# Nanobody mutations and their predicted effects on binding to UreE

The target is the urease accessory protein UreE from *Oceanobacillus*.

Target sequence: MLVEKIEMNINDIEEAELAKLHKEKVYLDSADLLKRILRVKTDHGKDIGISLKERQALTKGDVLYKDTSNIIFIDVYQDDVIVIRPKDIHEMGVIAHQLGNRHLPAQFEADNMIVQYDYLVEELLKQLDISYQREERKLKEAFKHIGHSHD

Starting nanobody (VHH), numbered sequentially rather than by an antibody scheme: QVQLQESGGGLVQAGGSLRLSCAASGNIFRSYVMGWYRQAPGKEREFVASIIIRGDTNYADSVKGRFTISRDNAKNTVYLQMNSLKPEDTAVYYCAVWPTVWRDPSEKPDYWGQGTQVTVSS

A model of the two together, with the target as the first chain:
Amino acid sequence: MLVEKIEMNINDIEEAELAKLHKEKVYLDSADLLKRILRVKTDHGKDIGISLKERQALTKGDVLYKDTSNIIFIDVYQDDVIVIRPKDIHEMGVIAHQLGNRHLPAQFEADNMIVQYDYLVEELLKQLDISYQREERKLKEAFKHIGHSHD
Amino acid sequence: QVQLQESGGGLVQAGGSLRLSCAASGNIFRSYVMGWYRQAPGKEREFVASIIIRGDTNYADSVKGRFTISRDNAKNTVYLQMNSLKPEDTAVYYCAVWPTVWRDPSEKPDYWGQGTQVTVSS
């Protein structure tokens, strides 16, 4: 099976409709979400070729195939991350500036900053007395490397 | 190289239970899926269940609620607990491992065991 474009995400599908479909998943590392060309196998062992013609990043939940009974979609492995919980915008500014100067990619959700786990980042957060939590998380999007990203 | 050995098959009455084991030897990469297929006589081999290294599982609709797949990462062993067995569960059960992404063209993409017979009598 060849997939040349992504037109929907499982989040676009009503819960009742999704519940009646047989679910088949392609598990990727979060970094693989940046790739346009992949040869993959599903959690049922089905071969799928992905060849996106646009500079389109994959996201968690992107639908590769759907019919009246079955759905195949992207899932991701968990990443070991730090969720940084600054108490205010000043604290967010301080830590974002420091980590940005170190060229560390980051994601943001609400008032929080998320980075890949790095023991030196954890040590810095302790020294600055900034609240954080280490956890495993399925990222919706890949971290984009500064200066090496194609977008 | 990966080698797979299934065990735990046998004859059981309908409504009974069996536990299959699959021991993997060799190097299992982080991105491998471990799973079970079955093949009844005269039928195509069908997916039963799968598990990834971090415990995410998937099941064929015909076995959901009756079968449970689990993994012991320290032993590189996957288990299939089969409860409420039915005559239609009669098949040769195969353990398999496969990668989710094929990154190295020199590697074999999947590995299969030799199978273990499960027979469910009425």

All structures and binding outcomes here are computational predictions, not measurements.

## 1. Y59L

Y59L, in the binder's CDR2, gives a large predicted loss of affinity. Y59 only grazes target H22, yet the mutant has no reliable bound pose. That contact hardly explains the loss; the aromatic ring may instead support CDR2 itself.

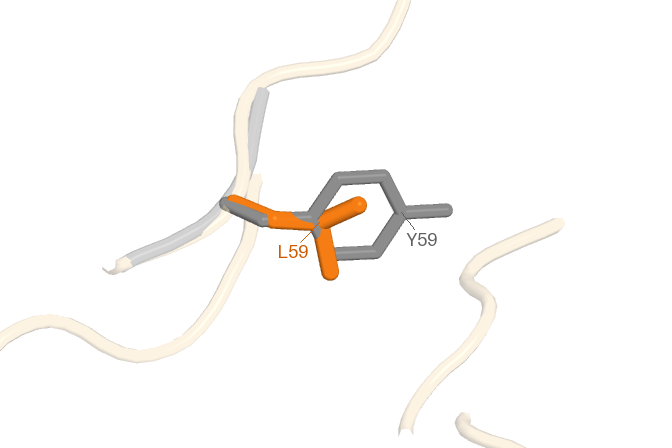
Y59L overlaid on the parent pose, with the old side chain gray and the new one orange; target residues, otherwise blue, are too distant to appear. Throughout, dashed lines are the polar contacts of just the one model drawn; only those that persist from model to model count as bonds in the text.

## 2. R54Q, D56N, Y59F

With R54Q, D56N and Y59F in CDR2, predicted affinity falls sharply and no clear binding mode remains. In the parent, R54 rests against target Q78, Y59 skims target H22, and D56 lies on target Y27 and pairs with target K138. Neutralizing D56 could ease repulsion from target D75 but forfeits that salt bridge. The individual effects cannot be separated.

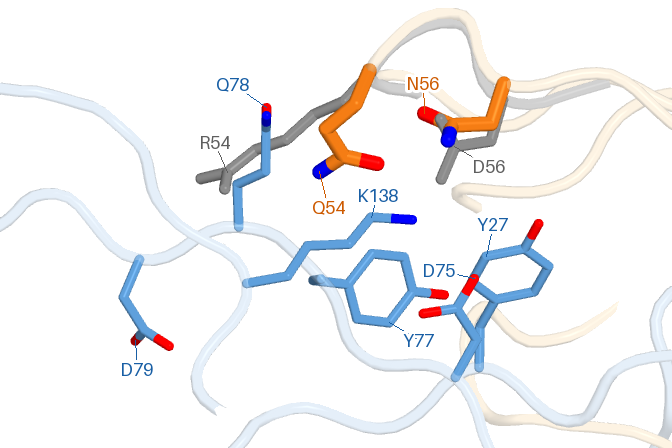
D56N and R54Q on the parent pose, with target Y27, D75, Q78 and K138.

## 3. N58K, R103N, P109D

N58K in CDR2, with R103N and P109D in CDR3, is predicted to be very harmful. Binder N58 hydrogen-bonds to target D43 and the K23 backbone, R103 forms salt bridges with target D29 and D32, and P109 brushes target K41. The mutant cannot be placed reliably, perhaps because two polar anchors change at once.

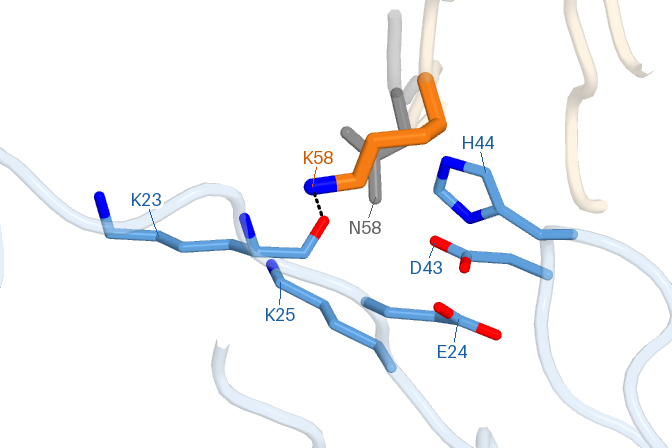
N58K with target K23, E24, K25, D43 and H44.

## 4. I52N

I52N is expected to reduce affinity greatly. This CDR2 isoleucine sits against target Y27 and Y77. Asparagine is similar in size but polar, so the lack of a settled complex suggests that these rings favor a hydrophobic partner.

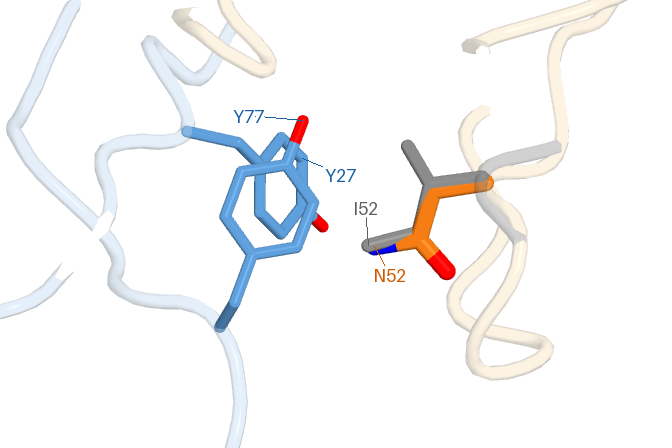
I52N superimposed on the parent, beside target Y27 and Y77.

## 5. S31G, P99R, T100P

S31G in CDR1, with P99R and T100P in CDR3, brings a large predicted loss and an uncertain pose. Binder S31 makes a backbone hydrogen bond to target Y77, and P99 lightly touches target K41. Binder T100 hydrogen-bonds to target Y77 and the Y27 backbone, and pairs main chain to main chain with target K41. Proline has neither a hydroxyl nor a backbone NH, making T100P a plausible but unisolated cause.

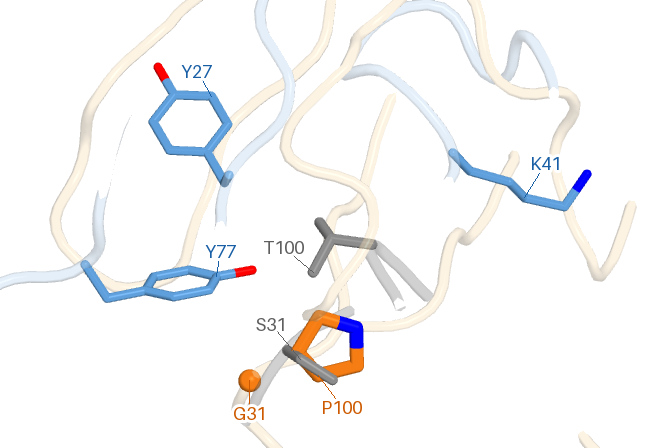
T100P and S31G on the parent pose, with target Y27, K41 and Y77.

## 6. R30N

Predicted affinity falls steeply with R30N in CDR1, and the mutant finds no dependable pose. R30 has no persistent target contact in the parent, so the contacts do not explain this result.

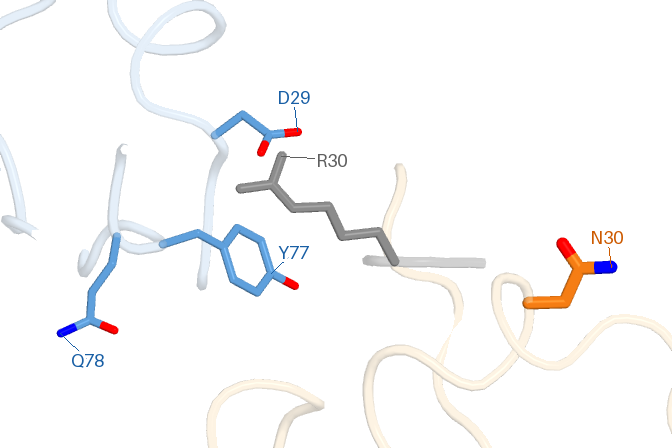
R30N overlaid on the parent, near target D29, Y77 and Q78.

## 7. R103Y

R103Y is predicted to be strongly harmful. Although close to the like-charged target K35, this CDR3 arginine bridges to target D29 and D32. Tyrosine cannot form those ion pairs, which may be why no well-defined complex emerges.

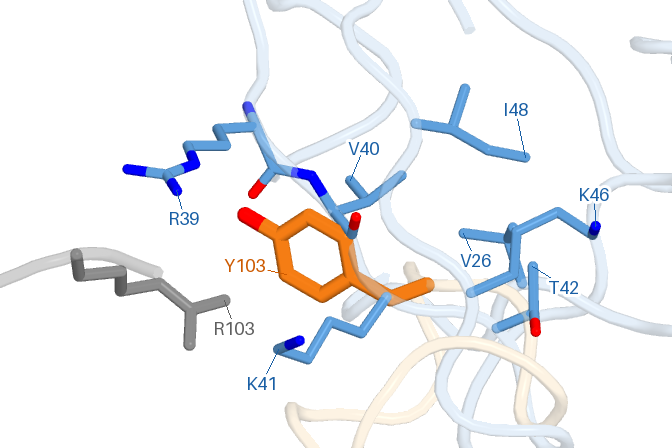
R103Y on the parent pose, with target residues including R39, V40, K41 and T42.

## 8. S31I

A large predicted loss follows S31I. The parent's hydrogen bond to target Y77 uses the binder backbone, which isoleucine could in principle preserve. The pose nevertheless becomes unreliable, possibly because a bulky, branched side chain fits poorly in this part of CDR1.

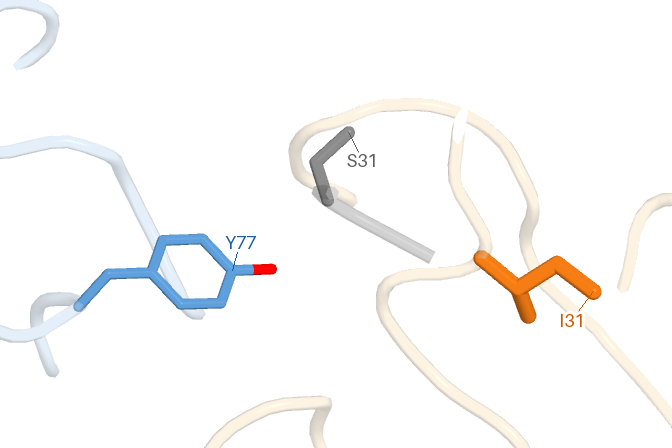
S31I superimposed on the parent, next to target Y77.

## 9. R103H

R103H is expected to reduce affinity severely, leaving the binding mode unresolved. Histidine is shorter than arginine and mostly neutral, a poor substitute opposite target D29 and D32. Together with R103Y, this suggests a need for a long, positively charged side chain.

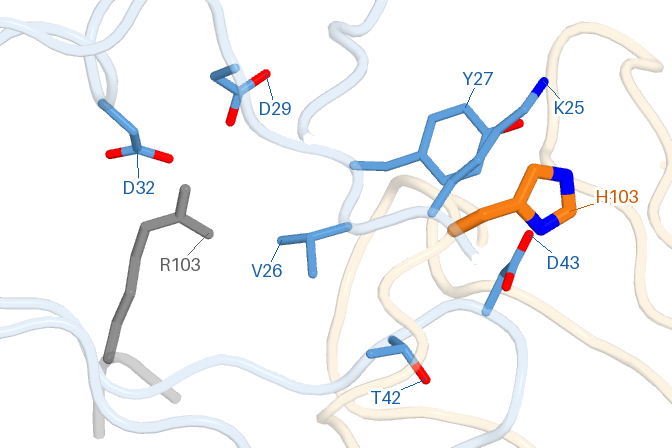
R103H on the parent pose, with target residues including Y27, D29 and D32.

## 10. P99D

With P99D, predicted affinity drops far below the parent's. Binder P99 only skims target K41, and although aspartate might pair with that lysine, no credible pose results. Proline's rigidity may matter more, by positioning the neighboring CDR3 residues W98 and T100.

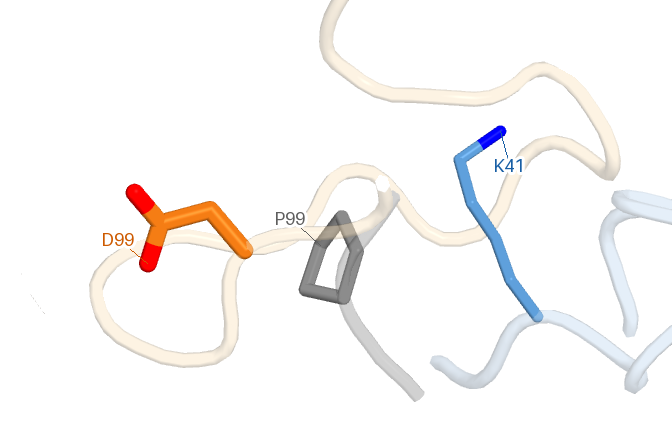
P99D overlaid on the parent, beside target K41.

## 11. I52S

I52S produces a large predicted loss. Serine offers little surface to replace isoleucine against target Y27 and Y77, and the complex is poorly defined. Both polar replacements thus point to hydrophobic packing as this position's role.

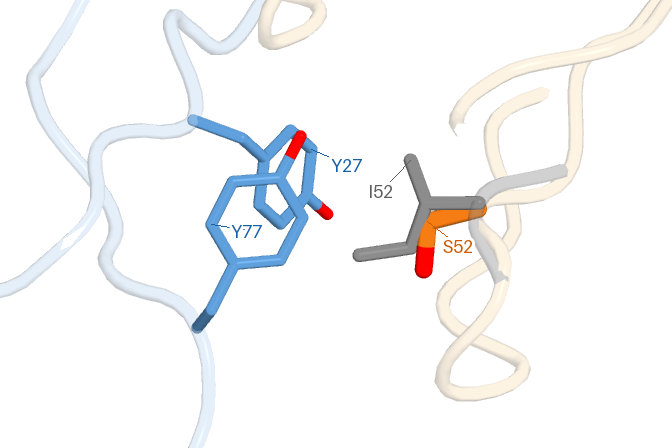
I52S on the parent pose, with target Y27 and Y77.

## 12. S50Y, Y59H, V101R

S50Y and Y59H in CDR2, with V101R in CDR3, are predicted to be very harmful together. Binder S50 hydrogen-bonds to the target D43 backbone, Y59 grazes target H22, and V101 loosely meets target Y27, L28, D32, R39 and V40. Much larger residues at 50 and 101 could crowd the interface, but the mutant has no trustworthy pose and no single mutation can be blamed.

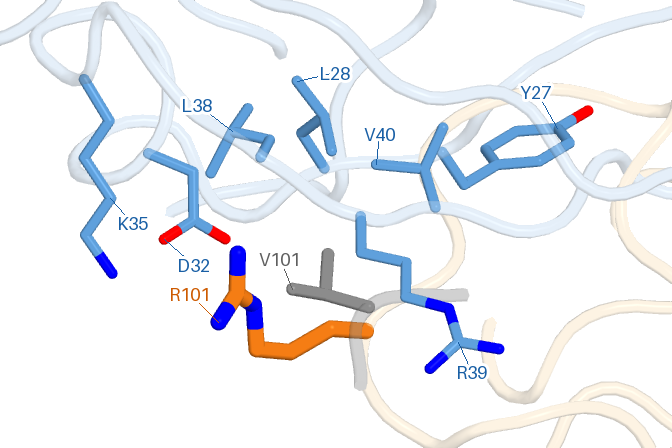
V101R superimposed on the parent, among target Y27, L28, D32, K35, L38, R39 and V40.

## 13. S31N, P99R, R103Y

Combining S31N, P99R and R103Y lowers predicted affinity sharply. The parent residues meet target Y77, K41 (marginally) and the D29/D32 pair, respectively; the mutant's contacts cannot be assigned. R103Y alone gives a large predicted loss and could suffice here, so little is learned about the other two.

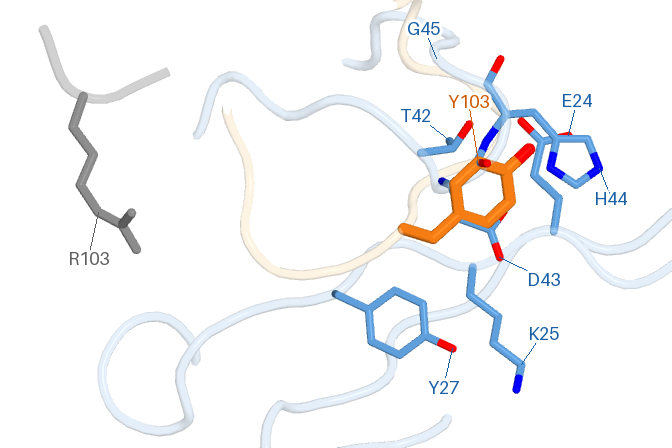
R103Y in the triple mutant on the parent pose, with target residues including Y27, T42, D43 and H44.

## 14. R54D

R54D in CDR2 gives a large predicted gain. Where arginine simply rests against target Q78, aspartate contacts both Y77 and Q78 and hydrogen-bonds to the Q78 backbone. Binder I53 also comes to lie against target Y77. A short hydrogen-bond acceptor probably lets the loop settle closer to the target. This mutant replaces the starting design as the parent.

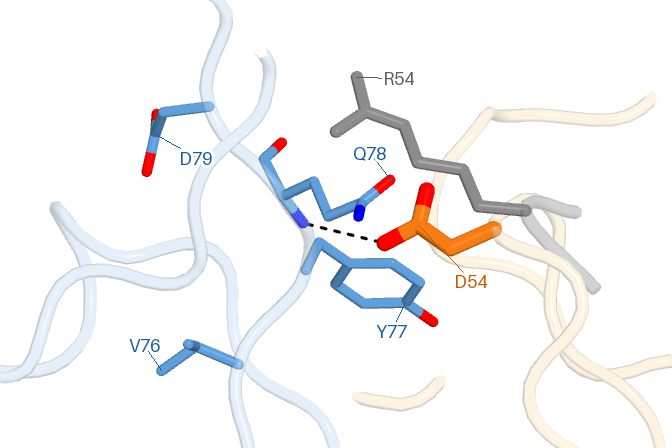
R54D with target V76, Y77, Q78 and D79.

## 15. F29D, W102I, K108E

Predicted affinity rises with F29D in CDR1 plus W102I and K108E in CDR3. Like tryptophan, I102 lies against target R39 and K41 and shares a backbone hydrogen bond with R39, so the large ring appears dispensable. Binder positions 29 and 108 have no lasting target contact before or after. These unchanged contacts do not explain the gain, and no single mutation can be credited. All three are carried forward with R54D.

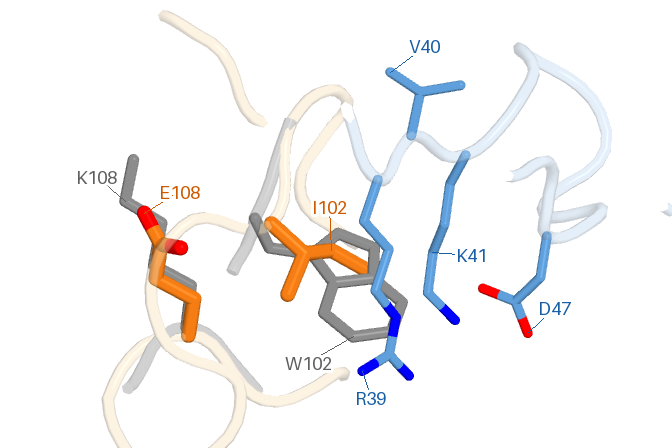
W102I and K108E with target R39, V40, K41 and D47.

## 16. I102P

I102P is expected to reduce affinity drastically relative to the new parent, and yields no convincing pose. Tryptophan and isoleucine both pair with the target R39 backbone. Proline lacks the amide hydrogen and constrains the chain, so it probably disrupts that pairing.

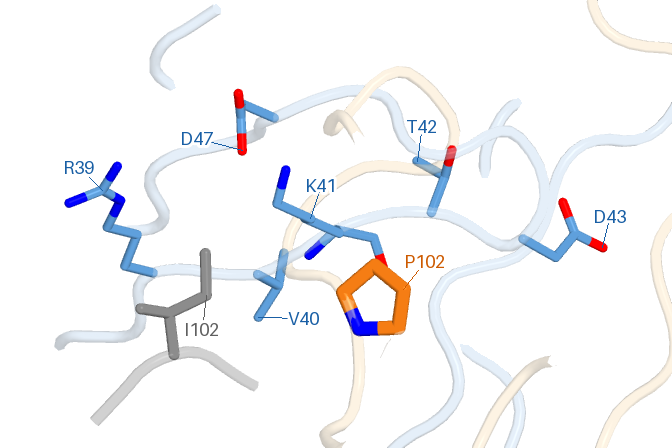
I102P overlaid on the parent, with target residues including R39, V40 and K41.

## 17. R30K, N58D, T100I

R30K, N58D and T100I, one in each CDR, together cause a large predicted loss. In this parent, R30 forms a salt bridge with target D29, whereas K30 only brushes target D29 and Y77. Binder D58 gains a hydrogen bond to target H44 but loses those to K23 and D43, and puts a negative charge beside D43. Binder I100 keeps its packing against target Y27 and its backbone pairing with K41, but loses the hydrogen bond to the Y27 backbone. Any of these changes could contribute.

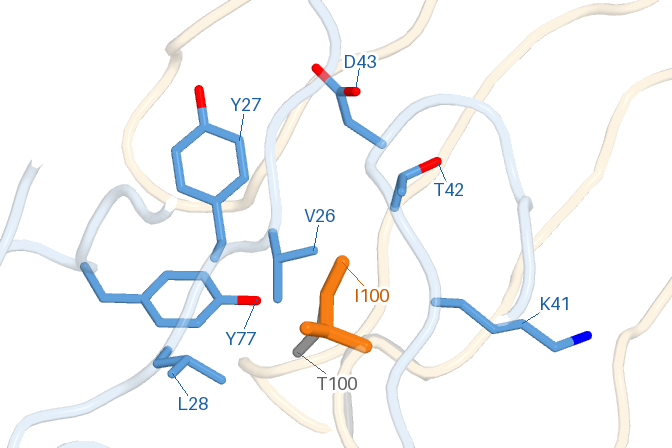
T100I with target residues including Y27, K41 and Y77.

## The best design and what the predictions favor

The best design is mutant 15, which carries F29D, R54D, W102I and K108E. Its predicted affinity is far above that of the starting design, and its interface is modelled with confidence.

Final sequence: QVQLQESGGGLVQAGGSLRLSCAASGNIDRSYVMGWYRQAPGKEREFVASIIIDGDTNYADSVKGRFTISRDNAKNTVYLQMNSLKPEDTAVYYCAVWPTVIRDPSEEPDYWGQGTQVTVSS

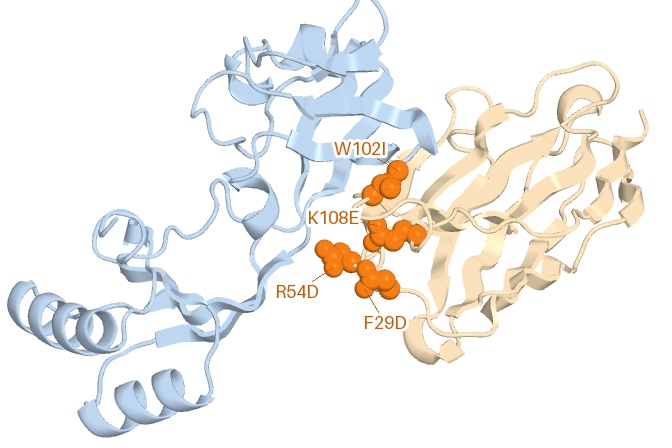
The final complex, with the target pale blue, the binder pale orange and side chains that differ from the start as orange spheres.

In CDR2, the predictions favor hydrophobic I52 against target Y27 and Y77, with I53 alongside and a short acceptor, D54, at the target Q78 backbone. Small S50 and neutral N58 hydrogen-bond to target D43, and acidic D56 pairs with target K138, although these positions are varied only in combinations. Framework Y37, F47 and D61, never varied, engage target H44 and H22.

In CDR3, the modelled interface rests on backbone pairing of binder positions 100 and 102 with target K41 and R39, beside W98 lying across target K41 to G45. Proline is favored at 99, threonine supplies a hydroxyl at 100, and isoleucine suffices at 102. Complementary charges complete the site: binder R30, R103 and D110 pair with target D29, D32 and K41, respectively.

The predictions argue against polar residues at 52, proline at 102 and possibly 100, and loss of arginine at 103. They also caution against replacing R30, S31, Y59 or P99, whose modest starting contacts understate their sensitivity to mutation.